Shaping a minibinder for a DNA-deoxyinosine glycosylase

How does a small helical protein hold on to a surface where oily side chains lie among lysines? Burying nonpolar groups calls for a close fit, while each lysine offers both a greasy stem and a positive tip that needs water or a polar partner. This is the problem posed by a site on DNA-deoxyinosine glycosylase from Eubacteriales. All structures and outcomes here come from computational prediction, and none has been measured in an experiment.

The target sequence is: MKICFFEPVYSSESKILILGTMPSVMSVKNGFYYSHPQNIFWRVMTEVLGEQKAPQSPEEKRNMMLKHDIAIWDVLYSCEIKNSSDASIKKPVANNLELVIKNSKISAVFTTGKTAEKLYNKLCYNKTGIKSINLPSTSPANRGNYNYEQTVEHYKVILNYL

The starting binder, 85 residues long, is: PPLEELDDDEREELEREILILRLFREFLKKLIRVISKDDSDDDDQREIIKELEDEIEEVEYELAEMEGELLALELERERRRLHHH

Co-folded model of the target and the binder:
Amino acid sequence: MKICFFEPVYSSESKILILGTMPSVMSVKNGFYYSHPQNIFWRVMTEVLGEQKAPQSPEEKRNMMLKHDIAIWDVLYSCEIKNSSDASIKKPVANNLELVIKNSKISAVFTTGKTAEKLYNKLCYNKTGIKSINLPSTSPANRGNYNYEQTVEHYKVILNYL
Amino acid sequence: PPLEELDDDEREELEREILILRLFREFLKKLIRVISKDDSDDDDQREIIKELEDEIEEVEYELAEMEGELLALELERERRRLHHH
């Protein structure tokens, strides 16, 4: 059994790229980005993009992103094979974001949360040449800093690039 | 399906979730080590490490709960076998 972080969701028409640091444990268990039941990303995006209802399945989530020309990925990648030993865990690596950017119309990059921003700057910015625009994390840990309405207001900035 | 088969499905799911948590714990520990070696380039390094340590604590809490659930399932399954005359 393989346990891998997610491949990018994008098309040749994608205009923006939204990056987290890495998936949460719950997102890996559920098989798609931002799947922790208490993560507000899909509700926030539903409201910002003017959709009637939040997507529920991974396919609906993927389709909503592609419909609006939004690519999603993470800064970090890992793919581990099930075994009885911890010795085979590979070092953290950054995703090769240039391949997605070069194969699309992406002109803006957004990072979700301060850790994603800092790691993007350290690991990715020298290669992409695009300064990221930081957005609040949608994880449940960030609710004390930004409530739902404040998070929606911050995420509306993505509309300037669609 | 037999009761034992349903218990095996629950057991397999718990074992999968425990494996995921263990891999995340080890990945996060390695990420901290990588970040810690580059202290000349990051004014915010301490904040990143603190966030990762908090996530490890959450993973370790969840591991303890799921390993306890797995043990409880094993004890219940064994108790049912022993009580069936």
């Amino acid at each position: 059994m393989k346990i891998c972080f997610f491949e990018p969701v994008y098309s040749s028409e994608s205009k923006i790229l939204i990056l987290g640091t890495m998936p949460s444990v719950m997102s890996v268990k559920n098989g798609f980005y931002y799947s922790h039941p208490q993560n507000i990303f899909w509700r926030v995006m539903t409201e910002v993009l003017g959709e009637q209802k939040a997507p529920q399945s991974p396919e609906e989530k993927r389709n909503m992103m592609l419909k609006h020309d939004i690519a999603i990925w993470d800064v970090l990648y890992s793919c581990e094979i099930k075994n009885s030993s911890d010795a085979s865990i590979k070092k953290p690596v950054a995703n090769n974001l240039e391949l997605v950017i070069k194969n699309s119309k992406i002109s803006a990059v957004f990072t979700t949360g301060k850790t994603a921003e800092k790691l993007y700057n350290k690991l990715c910015y020298n290669k992409t040449g695009i300064k990221s625009i930081n957005l609040p994390s949608t994880s449940p840990a960030n609710r004390g800093n930004y409530n739902y309405e404040q998070t929606v207001e911050h995420y509306k900035v993505i509309l300037n690039y669609l | 399906p037999p009761l034992e088969e349903l218990d095996d499905d629950e057991r397999e799911e718990l074992e999968r979730e425990i494996l995921i948590l263990r891999l995340f714990r080890e990945f996060l520990k390695k990420l901290i080590r990588v970040i810690s070696k580059d202290d000349s380039d990051d004014d915010d390094q301490r904040e990143i490490i603190k966030e990762l340590e908090d996530e490890i604590e959450e993973v370790e809490y969840e591991l303890a709960e799921m390993e306890g659930e797995l043990l409880a399932l094993e004890l219940e399954r064994e108790r049912r076998r022993l009580h069936h005359h």

Each step makes one swap in the parent, meaning the best design so far, and is judged against it.

What happens with I48E, which puts an acid in the binder's second helix? The variant comes out behind in the prediction. Ile48 lies against the target's Lys118, and Glu48 forms a salt bridge with that lysine instead, while binder Leu21 loses target Val25. An exposed ion pair apparently does not repay the loss of nonpolar contact.

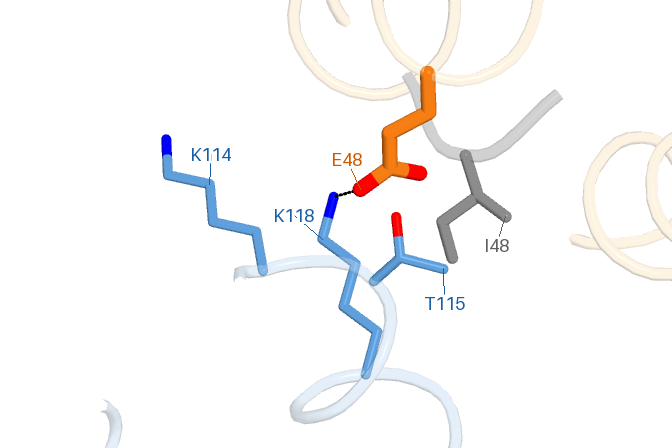
The I48E swap near target Lys114, Thr115 and Lys118, with the old side chain in gray, the new one in orange and target residues in blue. These views use one predicted model apiece and draw its polar contacts as dashes; only those that persist from model to model count as bonds in the text.

How does K30A, in the first helix, fare? It is predicted to be harmless, with no gain either. Lys30 hydrogen-bonds to the backbone of target Ile89 and leans on Ile89 and Pro92, whereas alanine only grazes Lys90 and Pro92. Binder Leu23 and Glu26 also lose Ile89, though Glu47 gains target Lys114. The hydrogen bond seems dispensable, and the parent keeps its lysine.

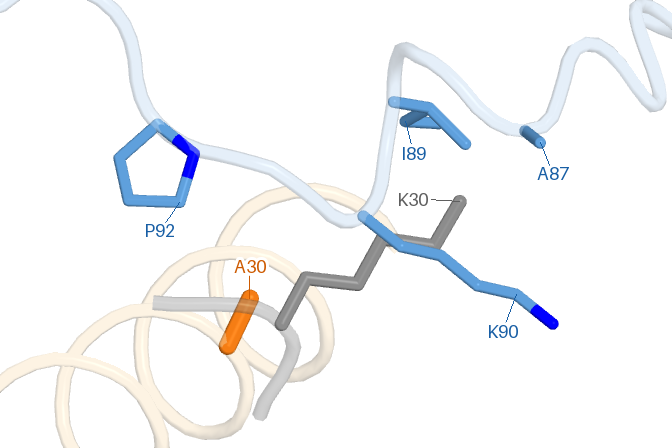
K30A beside target Ile89, Lys90 and Pro92.

What does D38N do in the binder's loop? The modelled interface deteriorates. Asp38 makes a salt bridge with target Lys122, which the similarly sized but neutral asparagine hardly reaches. Elsewhere, binder Val34 gains target Lys91 and Glu26 loses Ile89. Since the shape changes so little, the missing charge is the likely cause.

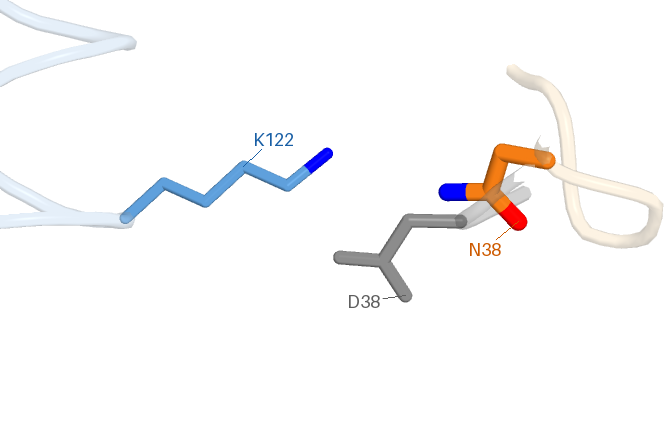
D38N with target Lys122.

What follows from R16F, early in the first helix? This variant is far inferior by the score. Arg16 rests against target Met1, but with phenylalanine the binder cannot be placed reliably. Trading a flexible, charged side chain for a rigid ring is a large change, yet there are no trustworthy new contacts to explain the result.

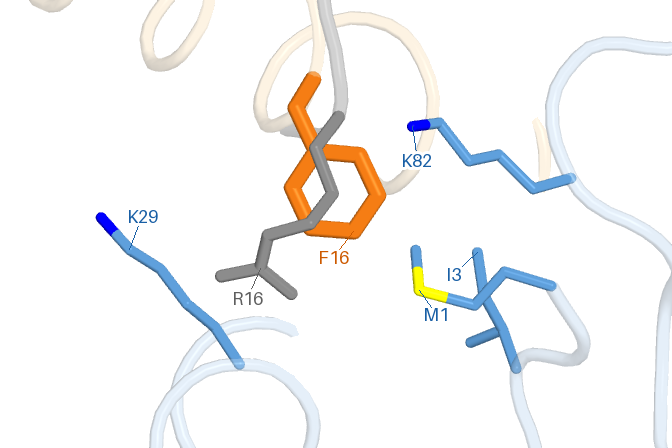
R16F near target Met1, Ile3, Lys29 and Lys82.

What about L23N, further along that helix? It is predicted to destabilize the complex. Leu23 touches target Ile3, Glu80 and Ile89, while asparagine holds no lasting contact. Binder Glu17 also loses target Lys29 and Leu19 loses Ile3, although Ile20 gains Met1 and Glu47 gains Lys114 and a hydrogen bond to Asn145. A polar amide is probably a poor partner for the target's isoleucines.

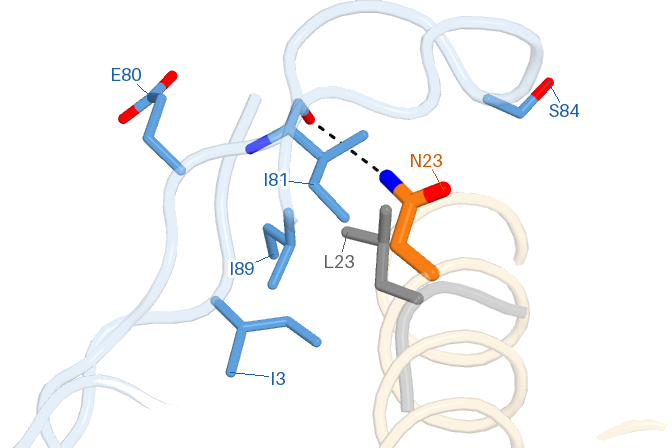
L23N among target Ile3, Glu80 and Ile89.

How does the binder respond to F24L, an aliphatic side chain in place of a ring? It falls behind the parent in the prediction. Phe24 spans target Phe5, Met22, Pro23, Ser24, Val25 and Val28. Leucine retains Phe5 and the valines but misses the stretch from Met22 to Ser24, and binder Leu19 loses target Ile3. Being hydrophobic seems insufficient without the ring's breadth.

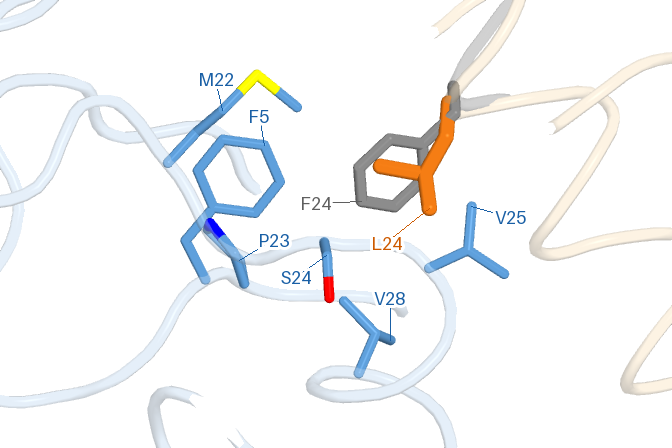
F24L against target Phe5, Met22, Pro23, Ser24, Val25 and Val28.

What is the effect of E51N, in the second helix? The prediction is essentially unchanged, so the parent stands. Glu51 hydrogen-bonds to target Thr115, and the shorter asparagine finds no regular partner. The bond probably contributes little, as often happens when water can satisfy both groups equally well.

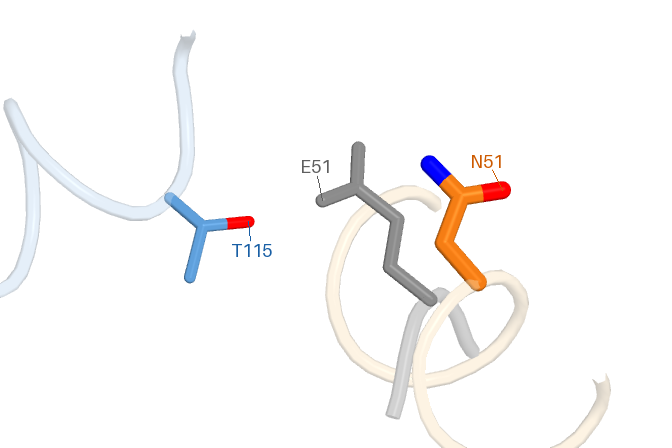
E51N with target Thr115.

And E17N, a like exchange in the first helix? This swap is predicted to be harmful. Glu17 both lies along target Lys29 and forms a salt bridge with it. Asparagine preserves the touch without the charge pairing, and binder Leu19 loses target Ile3. As with Asp38, the comparison suggests that an acid facing this lysine earns its place.

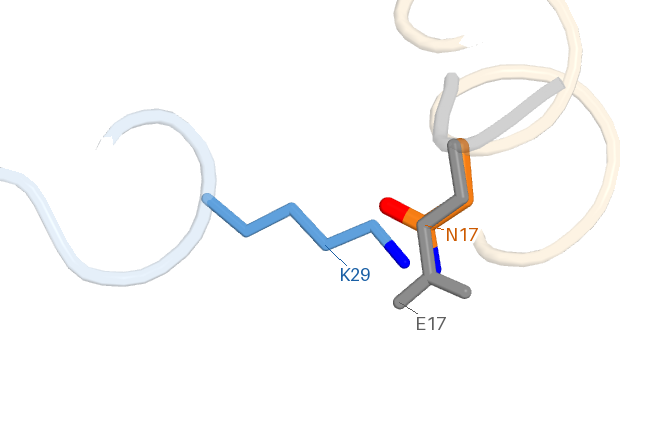
E17N with target Lys29.

Where does F24V leave the design? It is inferior by the score. The broad contact of Phe24, from target Phe5 to Val28, gives way to a model too uncertain to read. Valine is smaller than leucine and less suited to a helix, and the two results together suggest that this position needs a large side chain.

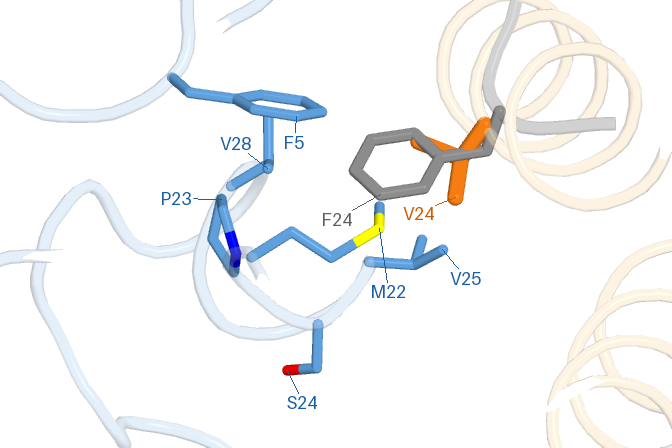
F24V near target Phe5, Met22, Val25 and Val28.

What does I48K do, bringing a positive charge to the second helix? The modelled interface deteriorates sharply. Ile48 sits against target Lys118, and the lysine variant has no dependable binding arrangement. Repulsion between the lysines is a plausible contributor. Because glutamate also does worse here, the broader inference is that the position prefers a nonpolar side chain to either charge.

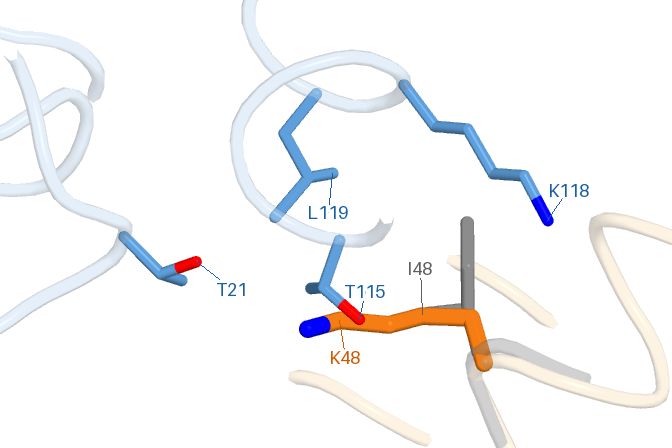
The I48K variant laid onto the earlier design's pose, near target Thr115, Lys118 and Leu119.

How does I20R, in the first helix, compare? It is predicted to destabilize the complex. Ile20 nestles among target Ile3, Val28 and Lys29, but arginine touches Met1 instead. The salt bridge from binder Glu17 to Lys29 disappears, Leu19 loses target Ile3, and Leu23 loses Ile89. A long cation probably cannot settle into an oily spot bordered by a lysine.

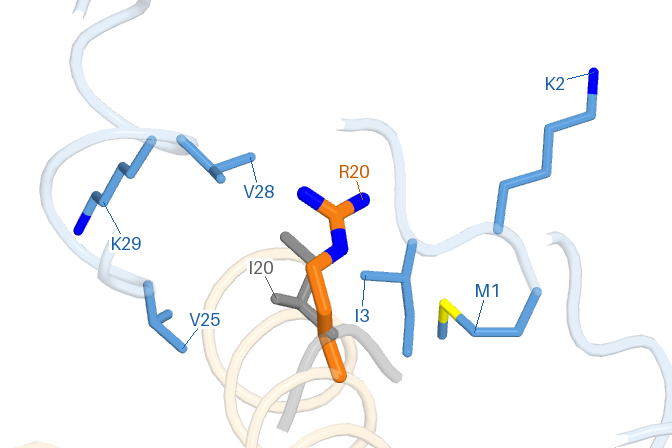
I20R near target Met1, Ile3, Val28 and Lys29.

What comes of V34F, late in the first helix? It comes out ahead in the prediction and becomes the parent. Val34 only brushes target Pro92, whereas phenylalanine lies against Pro92, Leu119, Lys122 and Leu123. The ring appears to cover a largely nonpolar patch beyond valine's reach. That evidently outweighs binder Leu23 losing target Ile89 and Phe27 losing Pro92.

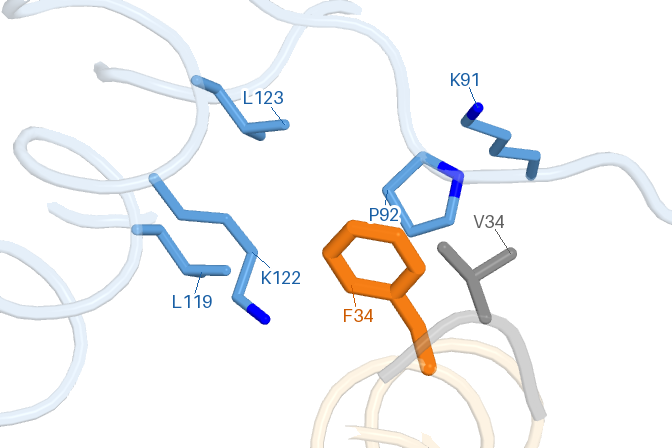
V34F among target Lys91, Pro92, Leu119, Lys122 and Leu123.

How does L19A, which trims a side chain in the first helix, turn out? The score is about level, and the swap is not carried forward. In this parent, Leu19 touches just Met1 of the target, and alanine keeps only a glancing contact. Binder Glu51 meanwhile regains its hydrogen bond to target Thr115. Leu19 seems peripheral enough that its bulk matters little.

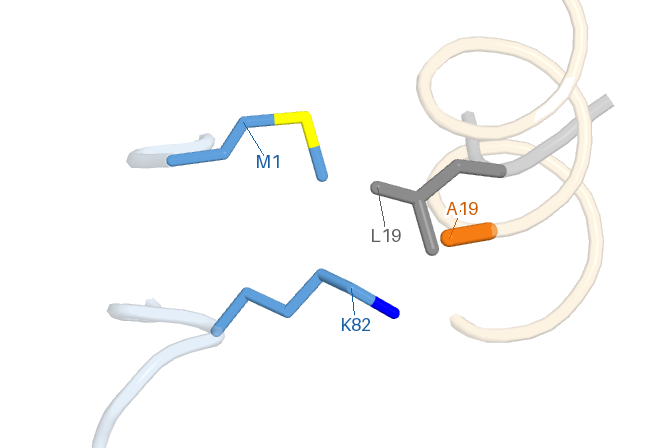
L19A with target Met1 and Lys82.

What does L28F do in the middle of the same helix? The modelled interface improves, and this variant takes over as the parent. Both leucine and phenylalanine lie against target Met22. Binder Ile20 gains target Val28, while Lys30 loses its packing against Ile89 and Leu31 loses Leu119. Methionine often pairs well with aromatic rings, which may help, but the contacts alone do not account for the gain.

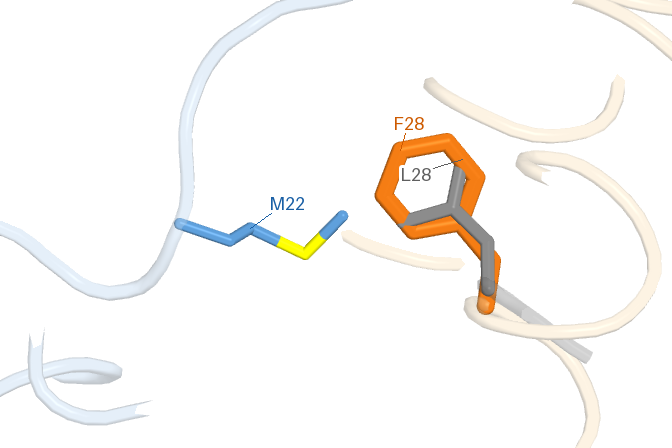
L28F with target Met22.

What is the result of E26N, also in the first helix? It is predicted to be harmful. Neither Glu26 in this parent nor its replacement keeps a consistent hold on the target, and the only contact change is that binder Leu31 regains target Leu119. The contacts therefore offer no explanation. Asparagine's weaker preference for helices, or the loss of negative charge near a lysine-rich site, might be responsible.

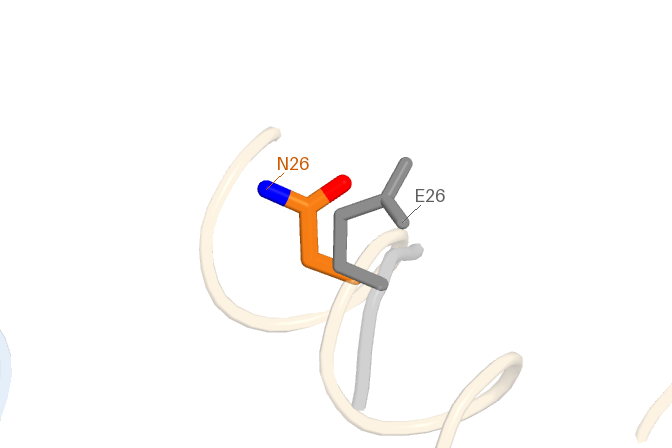
E26N, with no target residue close enough to be drawn.

How does F27I fare, exchanging a ring for a branched side chain? It is predicted to stabilize the complex and is adopted as the parent. Phe27 touches target Phe5, Met22, Leu76 and Ser78, and isoleucine keeps only Phe5 and Met22. However, binder Lys30 gains target Pro92 and Leu31 gains Leu119. The smaller residue may let its neighbours settle closer, so a side chain's own contacts are an incomplete guide to its worth.

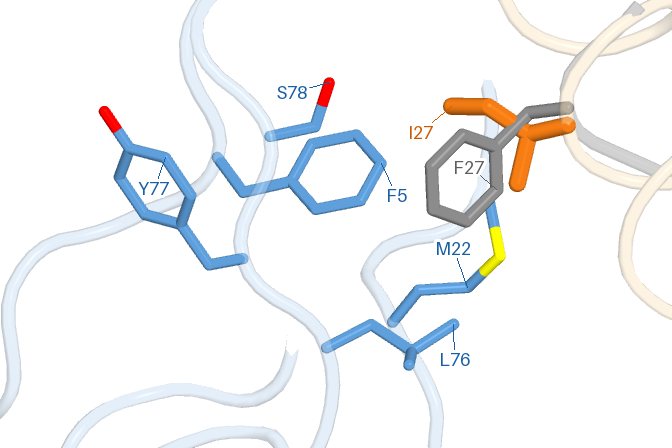
F27I near target Phe5, Met22, Leu76 and Ser78.

What does R16F do in the present parent? It is predicted to be harmless but no better, so arginine stays. Phenylalanine keeps Arg16's contact with target Met1 and adds Ile3, while binder Ile20 gains Val25. The same swap is heavily penalized in the starting design. Perhaps the intervening swaps anchor the helix well enough to tolerate it, and in any case its effect depends on the surrounding sequence.

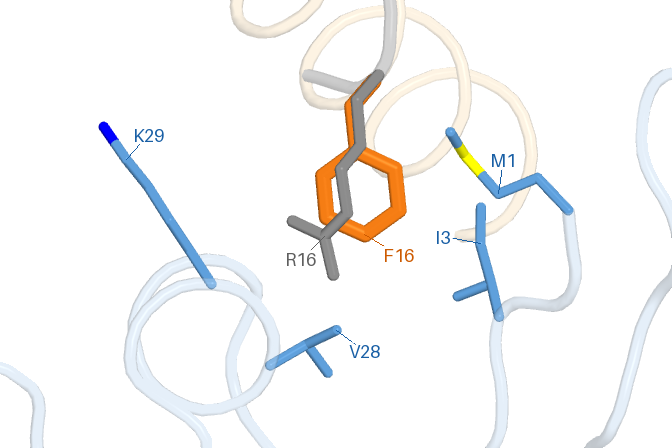
R16F near target Met1, Ile3, Val28 and Lys29.

The best design overall carries V34F, L28F and F27I. It comes out far ahead of the starting binder in the prediction, and its interface is modelled with confidence.

Its sequence is: PPLEELDDDEREELEREILILRLFREIFKKLIRFISKDDSDDDDQREIIKELEDEIEEVEYELAEMEGELLALELERERRRLHHH

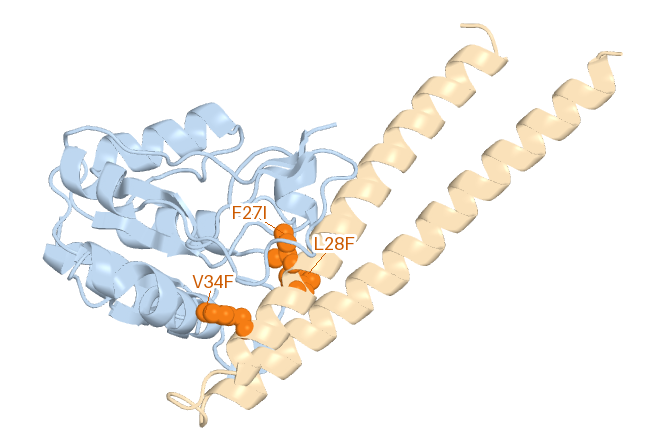
The whole final complex, with the target in pale blue, the binder in pale orange and the side chains that differ from the start as orange spheres.

What, then, does this target want? The predictions favor a nonpolar face along the binder's first helix. Ile20 covers target Ile3 and Val28, Leu23 meets Ile3 and Glu80, and Phe24 spreads over Phe5, Met22 to Val25, and Val28. Rings are also favored at binder position 28, against Met22, and at 34, against Pro92, Leu119 and Leu123. Position 27 does better with isoleucine than phenylalanine, so bulk has to match the space available. Binder Leu31 and Ile35 extend this face to target Leu119, though neither is varied here.

Around that core, the predictions favor acids at binder positions 17 and 38, paired with target Lys29 and Lys122, and nonpolar Ile48 against Lys118. Glu26 is worth keeping despite its lack of a steady partner. The side chains of Leu19, Lys30 and Glu51 appear more negotiable. The changes to avoid are shrinking Phe24, putting polar or charged groups at 20, 23 or 48, and replacing the acids at 17, 26 or 38 with asparagine. A ring at position 16 brings no predicted advantage and, in the starting design, a large penalty.